# Nanobody mutations against a DUF4873 domain-containing protein

Target, a DUF4873 domain-containing protein: MSEAADESDYTGPVTLQLDGGTVDVEADLRGNFAPVDGRYHWYGRLRPSEALDELVGGKRATGTLETPTGSAPVTVSDRDLWGRYRVEGNGQPPYYLPKTLEEVEAQDREASE

Starting nanobody, numbered sequentially rather than by an antibody scheme: QVQLVESGGGLVQAGGSLRLSCAASERISDSYDMGWFRQAPGKEREFVAAINLKFGSTDYADSVKGRFTISRDNNKNTISLQMNSLKPEDTAVYYCAANPAGYRRRRAESYLHWGQGTQVTVSS

Predicted structure:
Amino acid sequence: MSEAADESDYTGPVTLQLDGGTVDVEADLRGNFAPVDGRYHWYGRLRPSEALDELVGGKRATGTLETPTGSAPVTVSDRDLWGRYRVEGNGQPPYYLPKTLEEVEAQDREASE
Amino acid sequence: QVQLVESGGGLVQAGGSLRLSCAASERISDSYDMGWFRQAPGKEREFVAAINLKFGSTDYADSVKGRFTISRDNNKNTISLQMNSLKPEDTAVYYCAANPAGYRRRRAESYLHWGQGTQVTVSS
Repeated sequence: MSEAADESDYTGPVTLQLDGGTVDVEADLRGNFAPVDGRYHWYGRLRPSEALDELVGGKRATGTLETPTGSAPVTVSDRDLWGRYRVEGNGQPPYYLPKTLEEVEAQDREASE
Repeated sequence: QVQLVESGGGLVQAGGSLRLSCAASERISDSYDMGWFRQAPGKEREFVAAINLKFGSTDYADSVKGRFTISRDNNKNTISLQMNSLKPEDTAVYYCAANPAGYRRRRAESYLHWGQGTQVTVSS
């Protein structure tokens, strides 16, 4: 069982667009409302691929991350031992969030209620 | 409200095959996943497989990988589940479901639309 799948808000295909080109990969993403800056913060991992390594080269980069429901600015960094890159962003995520997700976060996840 | 209708369930001997189908009453957005869940008596509804309608990205529960194949037919708002090498443990009511792409894809409680289910019984 994948540990990320139970806790992810998005699991599925993404397109990473950087100055050097684009890559289609699978990703596991999640997020929460950050009290400090009043914005939604989202992050996760892009699953390993040779094309991803060729595009990013293990370096920090910025670009756009796209899912079937939208897109958002992204920072890519931190290649792990399995070849997965960390992605993150602020504000509107590139994936769908239902109206009730905000309700759930208010009840238990962010407030440790 | 879109309605999902499953078909293809039945009784089959262990080692056999069945193909389930799910048709939507209305066109479902390409920004959706469709998938299959199943529920055995006395157990929670569990994830089986899902497919993104636009990109064809698939996801499978570990218990069915290599035996089940989910597929889509974008022209007919239909998905199918080819179930091979069936085991008695696969006995369950199988439900078709739909949800916005990627959103908690393996969690039954997050899916917005459900069919009524079709019984699959695998005898030893």

All structures and binding effects here are computed and would need experiments to confirm them.

## CDR3 and the target's N-terminal segment

Step 1. What does the CDR3 mutation R106S do?

Prediction: It is strongly deleterious. Arg106 only grazes target Ala5, yet with serine the nanobody cannot be placed reliably. That slight contact does not explain so large a loss.

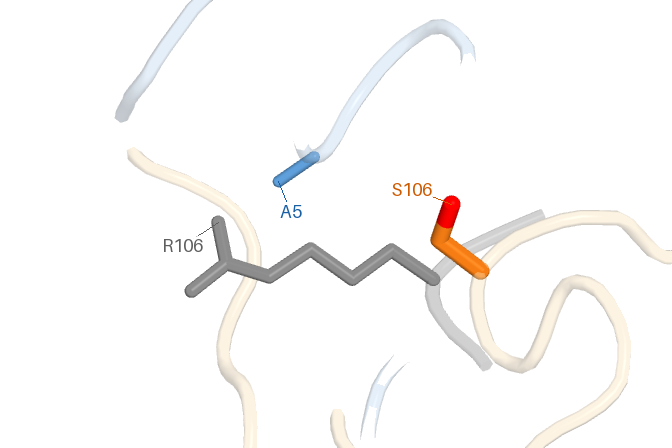
R106S near target Ala5, with the old side chain gray, the new one orange and target residues blue. Throughout, dashed lines are the polar contacts of just the one model drawn; the text follows the consensus of the predictions, so the two can differ.

Step 2. How does R106Y fare at the same position?

Prediction: Modelled binding is improved, and R106Y is carried forward. Tyr106 rests against target Met1, Ala5 and Thr11, suggesting that a broad ring covers this patch better than arginine or serine. Binder Lys54 gains packing with target Pro68, and binder Arg105 with target Thr11. Meanwhile, binder Ser31 loses its hydrogen bond to the target's Pro68 backbone, and binder Ser57 its packing against target Pro13.

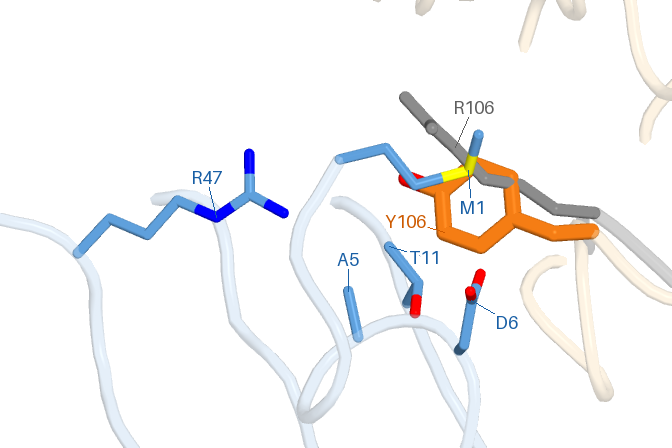
R106Y with target Met1, Ala5 and Thr11.

Step 3. What follows from G102E, earlier in the loop?

Prediction: Expected binding is sharply reduced. Gly102 forms a backbone-to-backbone hydrogen bond with target Thr11, and glutamate leaves no dependable binding mode. Such closely paired backbones probably leave little room for a side chain.

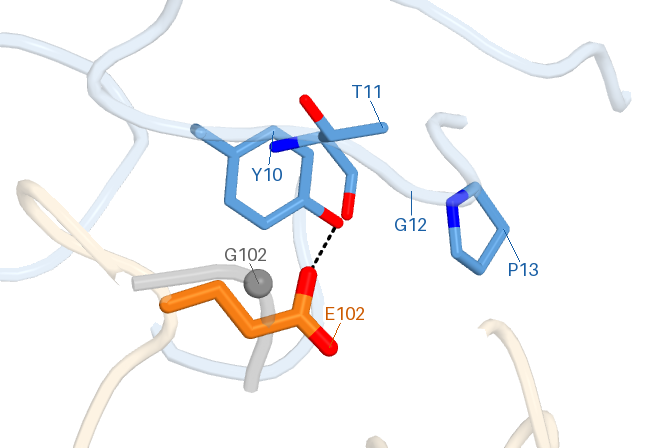
G102E beside target Tyr10, Thr11, Gly12 and Pro13.

Step 4. What is the effect of R104Q?

Prediction: The mutation is strongly deleterious. Arg104 holds target Asp9 through a backbone hydrogen bond, packing and a salt bridge. The glutamine variant has no convincing placement, plausibly because a neutral amide cannot replace the charge pairing.

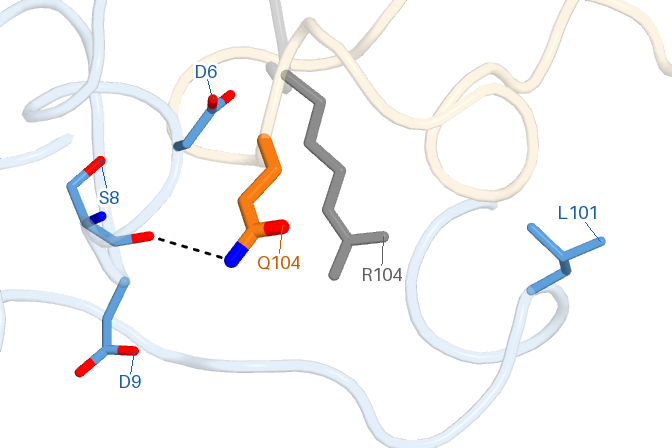
R104Q near target Asp6, Ser8 and Asp9.

Step 5. What happens with R104H/Y106K?

Prediction: Computed binding is greatly reduced. No reliable complex emerges once histidine, usually uncharged, replaces the arginine facing target Asp9 and lysine replaces the ring on target Met1, Ala5 and Thr11. Either mutation could be responsible.

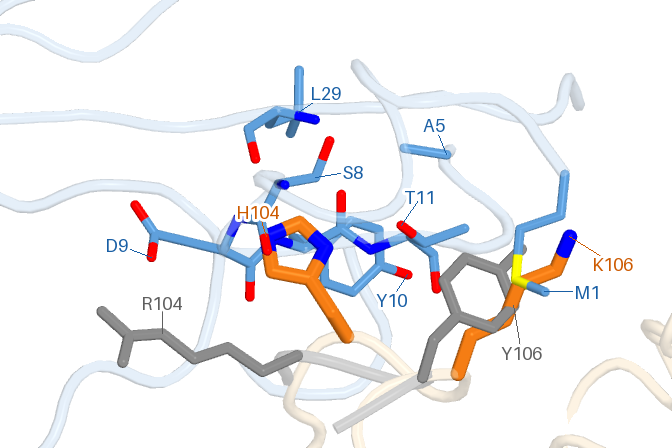
R104H/Y106K laid onto the earlier pose, with target Met1, Ala5, Asp9 and Thr11.

Step 6. How does A101V compare with the best design so far?

Prediction: It is strongly deleterious. Ala101 sits against target Pro68, whereas the valine variant cannot be positioned with confidence. The space may fit a methyl group and little more.

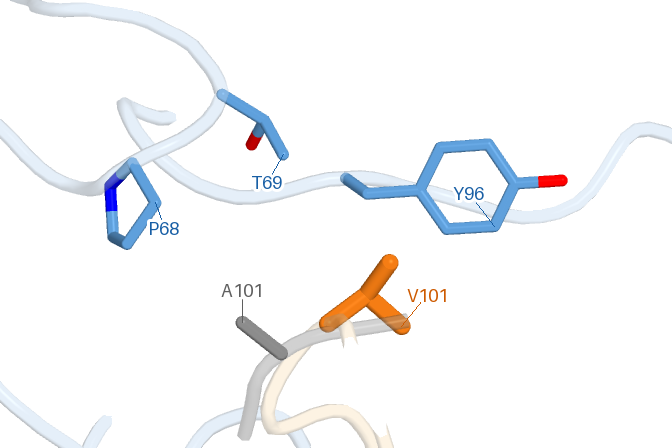
A101V with target Pro68, Thr69 and Tyr96.

Step 7. What does R105G do?

Prediction: Modelled binding is much reduced. Arg105 lies against target Thr11, but with glycine the nanobody adopts a different pose, in which this residue merely brushes target Gly20 and Gly21. Lost packing and added loop flexibility may both contribute.

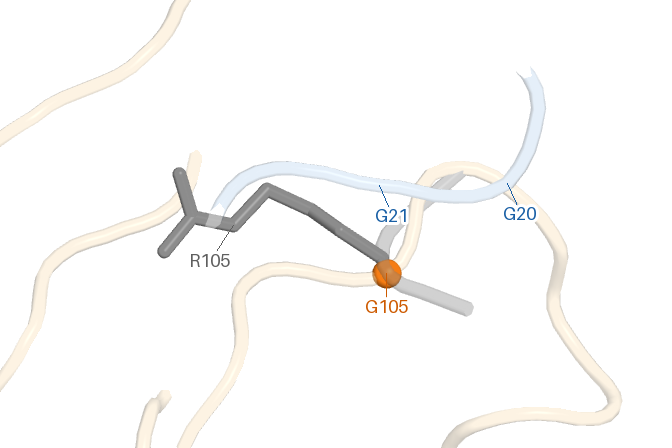
R105G near target Gly20 and Gly21, with the old binder laid onto the new pose.

Step 8. What comes of R107L?

Prediction: The mutation is roughly neutral and is not kept. Arg107 hydrogen-bonds to the backbone of target Asp6, while leucine makes no consistent contact, so that bond appears dispensable.

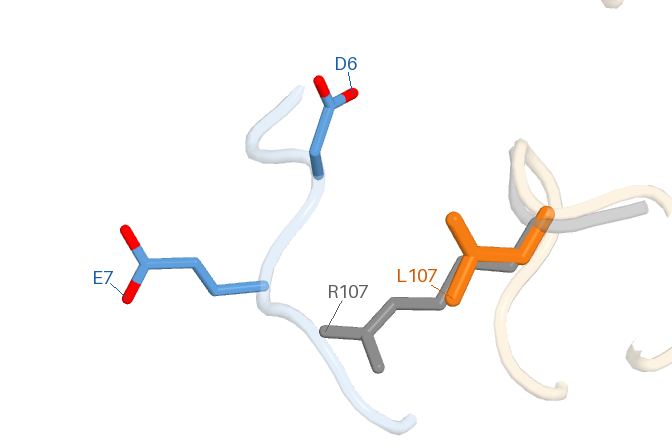
R107L near target Asp6 and Glu7.

## The loops around target Asp9, Pro13, Pro68 and Tyr96

Step 9. How does S31R/R104K, spanning CDR1 and CDR3, fare?

Prediction: The pair is beneficial, and both mutations join R106Y. Arg31, like the serine before it, only skims target Pro68 and Thr69. Lys104 gives up arginine's packing against target Asp9 but keeps the backbone hydrogen bond and salt bridge. Binder Phe55 also gains contact with target Asp24, and the binder's framework Asp62 hydrogen-bonds to the backbone of target Met1. Neither mutation can be credited alone.

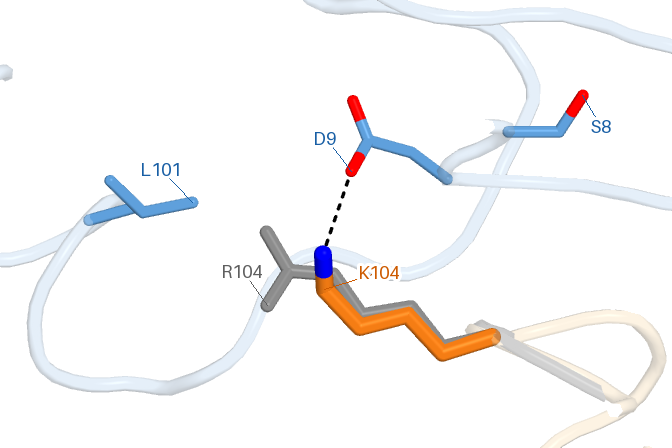
R104K with target Ser8, Asp9 and Leu101.

Step 10. What is the effect of F55I in CDR2?

Prediction: Expected binding is reduced. Phe55 spreads over target Pro13, Val14, Asp24 and Pro68, while isoleucine reaches only Pro13. Both side chains are hydrophobic, so the ring's breadth probably matters.

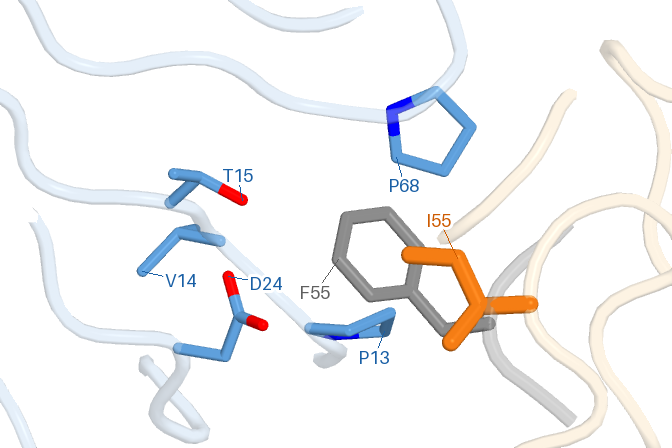
F55I with target Pro13, Val14, Asp24 and Pro68.

Step 11. What happens with Y103T in CDR3?

Prediction: This change is strongly deleterious. Tyr103 nestles against target Tyr96 and Pro98, and threonine yields no trustworthy pose. Aromatic rings pack well with tyrosine and proline, and threonine is likely too short to substitute.

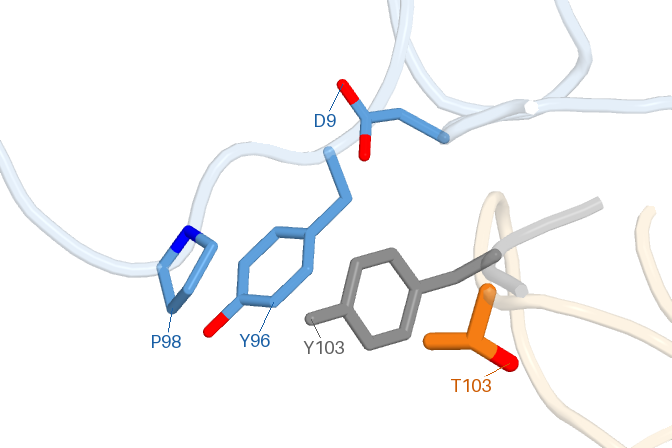
Y103T with target Asp9, Tyr96 and Pro98.

Step 12. What does P100L do?

Prediction: Computed binding is reduced. Leucine keeps proline's contact with target Tyr96, but the nanobody shifts and its Asp62 loses the hydrogen bond to target Met1. Proline's rigid ring may help set the loop's shape.

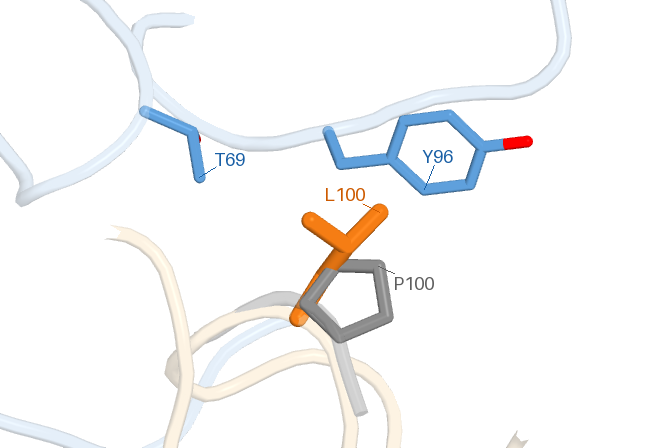
P100L near target Thr69 and Tyr96.

Step 13. How does G102F fare?

Prediction: It is strongly deleterious. Phe102 retains glycine's backbone bond to target Thr11 and adds packing with target Tyr10, Gly12, Pro13 and Pro68. The pose shifts, however: binder Asn52 leaves target Pro13, and binder Lys54 and Phe55 leave target Pro68. Lys54 instead forms a salt bridge with target Asp24, and Phe55 meets target Val25 and Glu26. The added ring seems to push CDR2 off a more favorable seat.

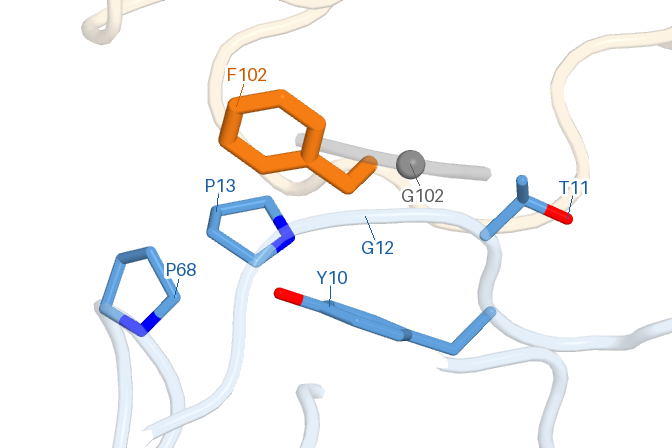
G102F among target Tyr10, Thr11, Gly12, Pro13 and Pro68.

Step 14. What follows from Y103M/Y106I?

Prediction: Modelled binding is sharply reduced. Tyr103 covers target Tyr96 and Pro98, and binder Tyr106 covers target Met1, Ala5 and Thr11. Their nonaromatic replacements give no dependable complex, suggesting that hydrophobicity alone is insufficient in at least one spot.

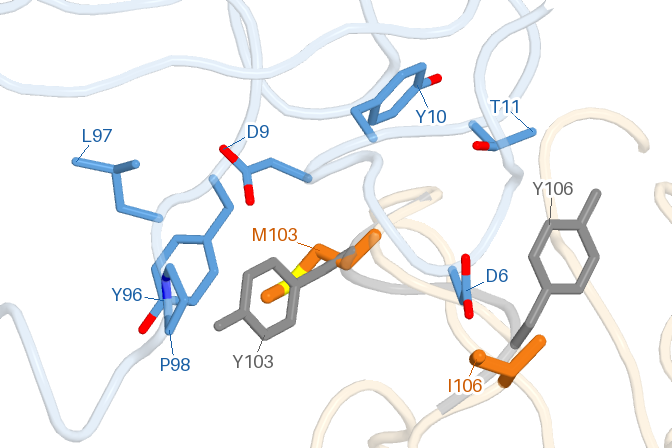
Y103M/Y106I with target Thr11, Tyr96 and Pro98.

Step 15. What comes of P100N/R105Y?

Prediction: Together they are strongly deleterious. Asn100 still meets target Tyr96, and Tyr105 target Thr11, but the pose moves. Binder Tyr106 gains hydrogen bonds to the backbone of target Ala5 and Asp6, while binder Lys104 loses its backbone bond and salt bridge to target Asp9, and binder Asp62 releases target Met1. Losing Asp9 may be the main cost, though the mutations' shares are unresolved.

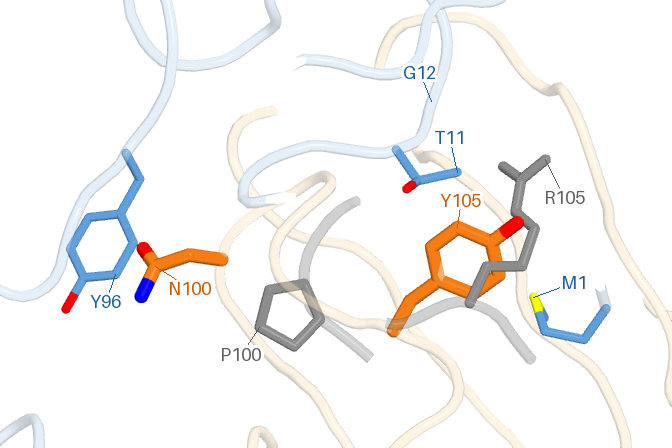
P100N/R105Y with target Met1, Thr11, Gly12 and Tyr96.

## CDR2 and CDR3 along target Thr11, Pro13 and Pro68

Step 16. What does D59Q in CDR2 do?

Prediction: Expected binding is greatly reduced. Asp59 makes only glancing contact with target Thr11, whereas glutamine hydrogen-bonds to target Glu26. These contacts do not explain the loss.

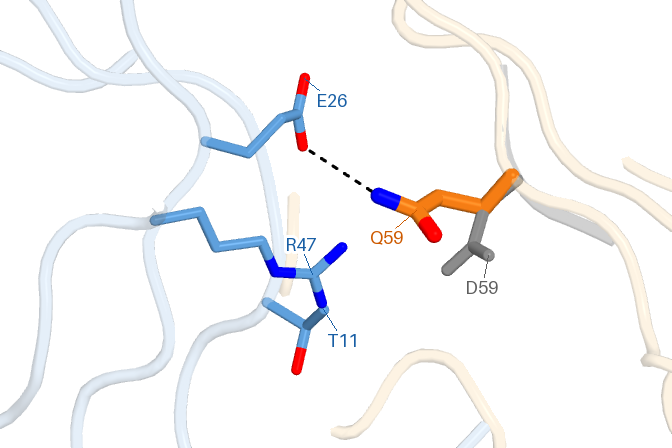
D59Q with target Thr11, Glu26 and Arg47.

Step 17. What is the effect of A101Y?

Prediction: It is strongly deleterious. With a large ring replacing the methyl group against target Pro68, no reliable placement is found. As with valine, crowding is the likely cause.

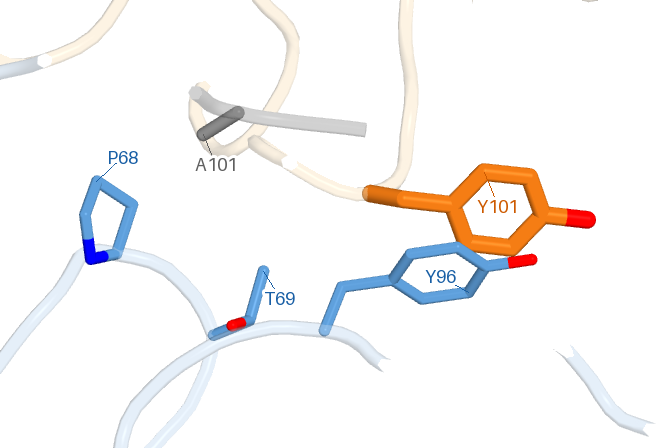
A101Y laid onto the earlier pose, with target Pro68, Thr69 and Tyr96.

Step 18. What happens with G102R/R107P?

Prediction: Computed binding is much reduced. Gly102 pairs with the backbone of target Thr11 and binder Arg107 now only brushes target Asp6, while the variant has no credible pose. Bulk at position 102 fits the earlier losses there, although proline could also distort the loop.

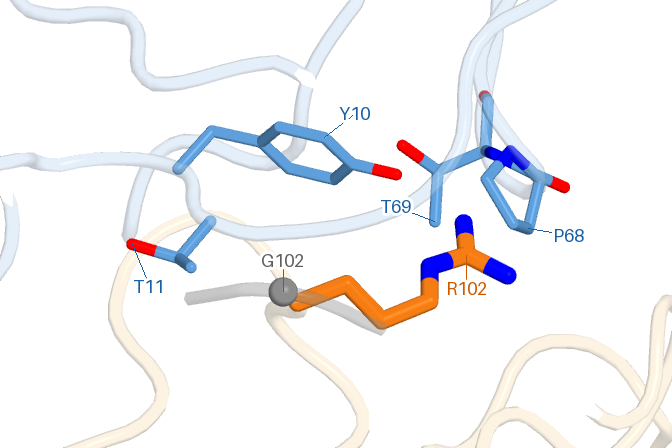
G102R laid onto the earlier pose, with target Tyr10, Thr11, Pro68 and Thr69.

Step 19. How does N52S in CDR2 fare?

Prediction: Modelled binding is improved, and N52S is kept. Serine touches target Pro13 as asparagine does, and binder Arg31 gains a hydrogen bond to the backbone of target Thr69. The smaller side chain may let neighboring loops settle more comfortably.

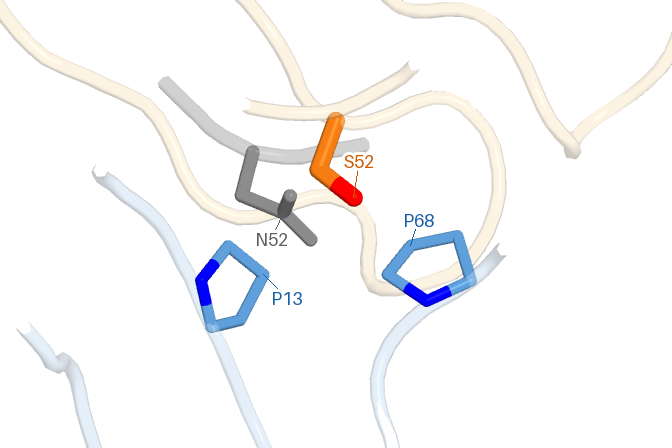
N52S with target Pro13 and Pro68.

## The interface as a whole

The best design overall carries S31R/N52S/R104K/R106Y, with a confidently modelled interface and predicted binding greatly improved over the start.

Its sequence: QVQLVESGGGLVQAGGSLRLSCAASERISDRYDMGWFRQAPGKEREFVAAISLKFGSTDYADSVKGRFTISRDNNKNTISLQMNSLKPEDTAVYYCAANPAGYKRYRAESYLHWGQGTQVTVSS

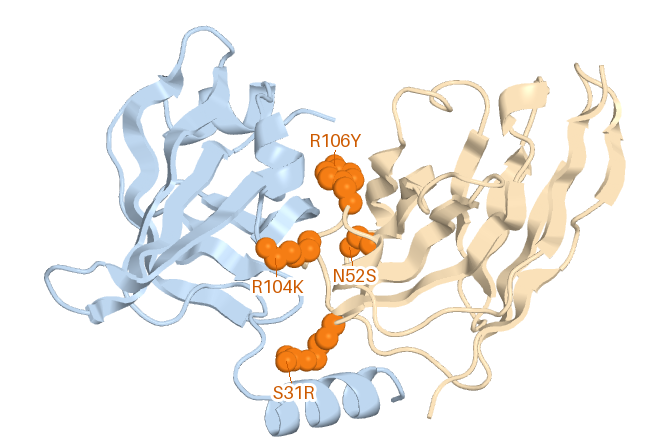
The final complex, with the target pale blue, the binder pale orange and side chains that differ from the start as orange spheres.

The predictions favor a CDR3 that pairs its backbone with the target strand at Asp9 and Thr11, using Gly102 and a positive side chain at 104. Around this core, they favor a binder with rigid Pro100, small Ala101 and Arg105 retained, plus aromatic rings at 103, against target Tyr96 and Pro98, and at 106, against target Met1, Ala5 and Thr11. In CDR2, they prefer small Ser52 on target Pro13, broad Phe55 spanning target Pro13 and Pro68, and aspartate over glutamine at 59.

Binder position 107 tolerates leucine. The predictions argue against enlarging 101 or 102, removing the charge at 104, replacing the interface's aromatic rings, or gaining contacts at the price of a shifted pose.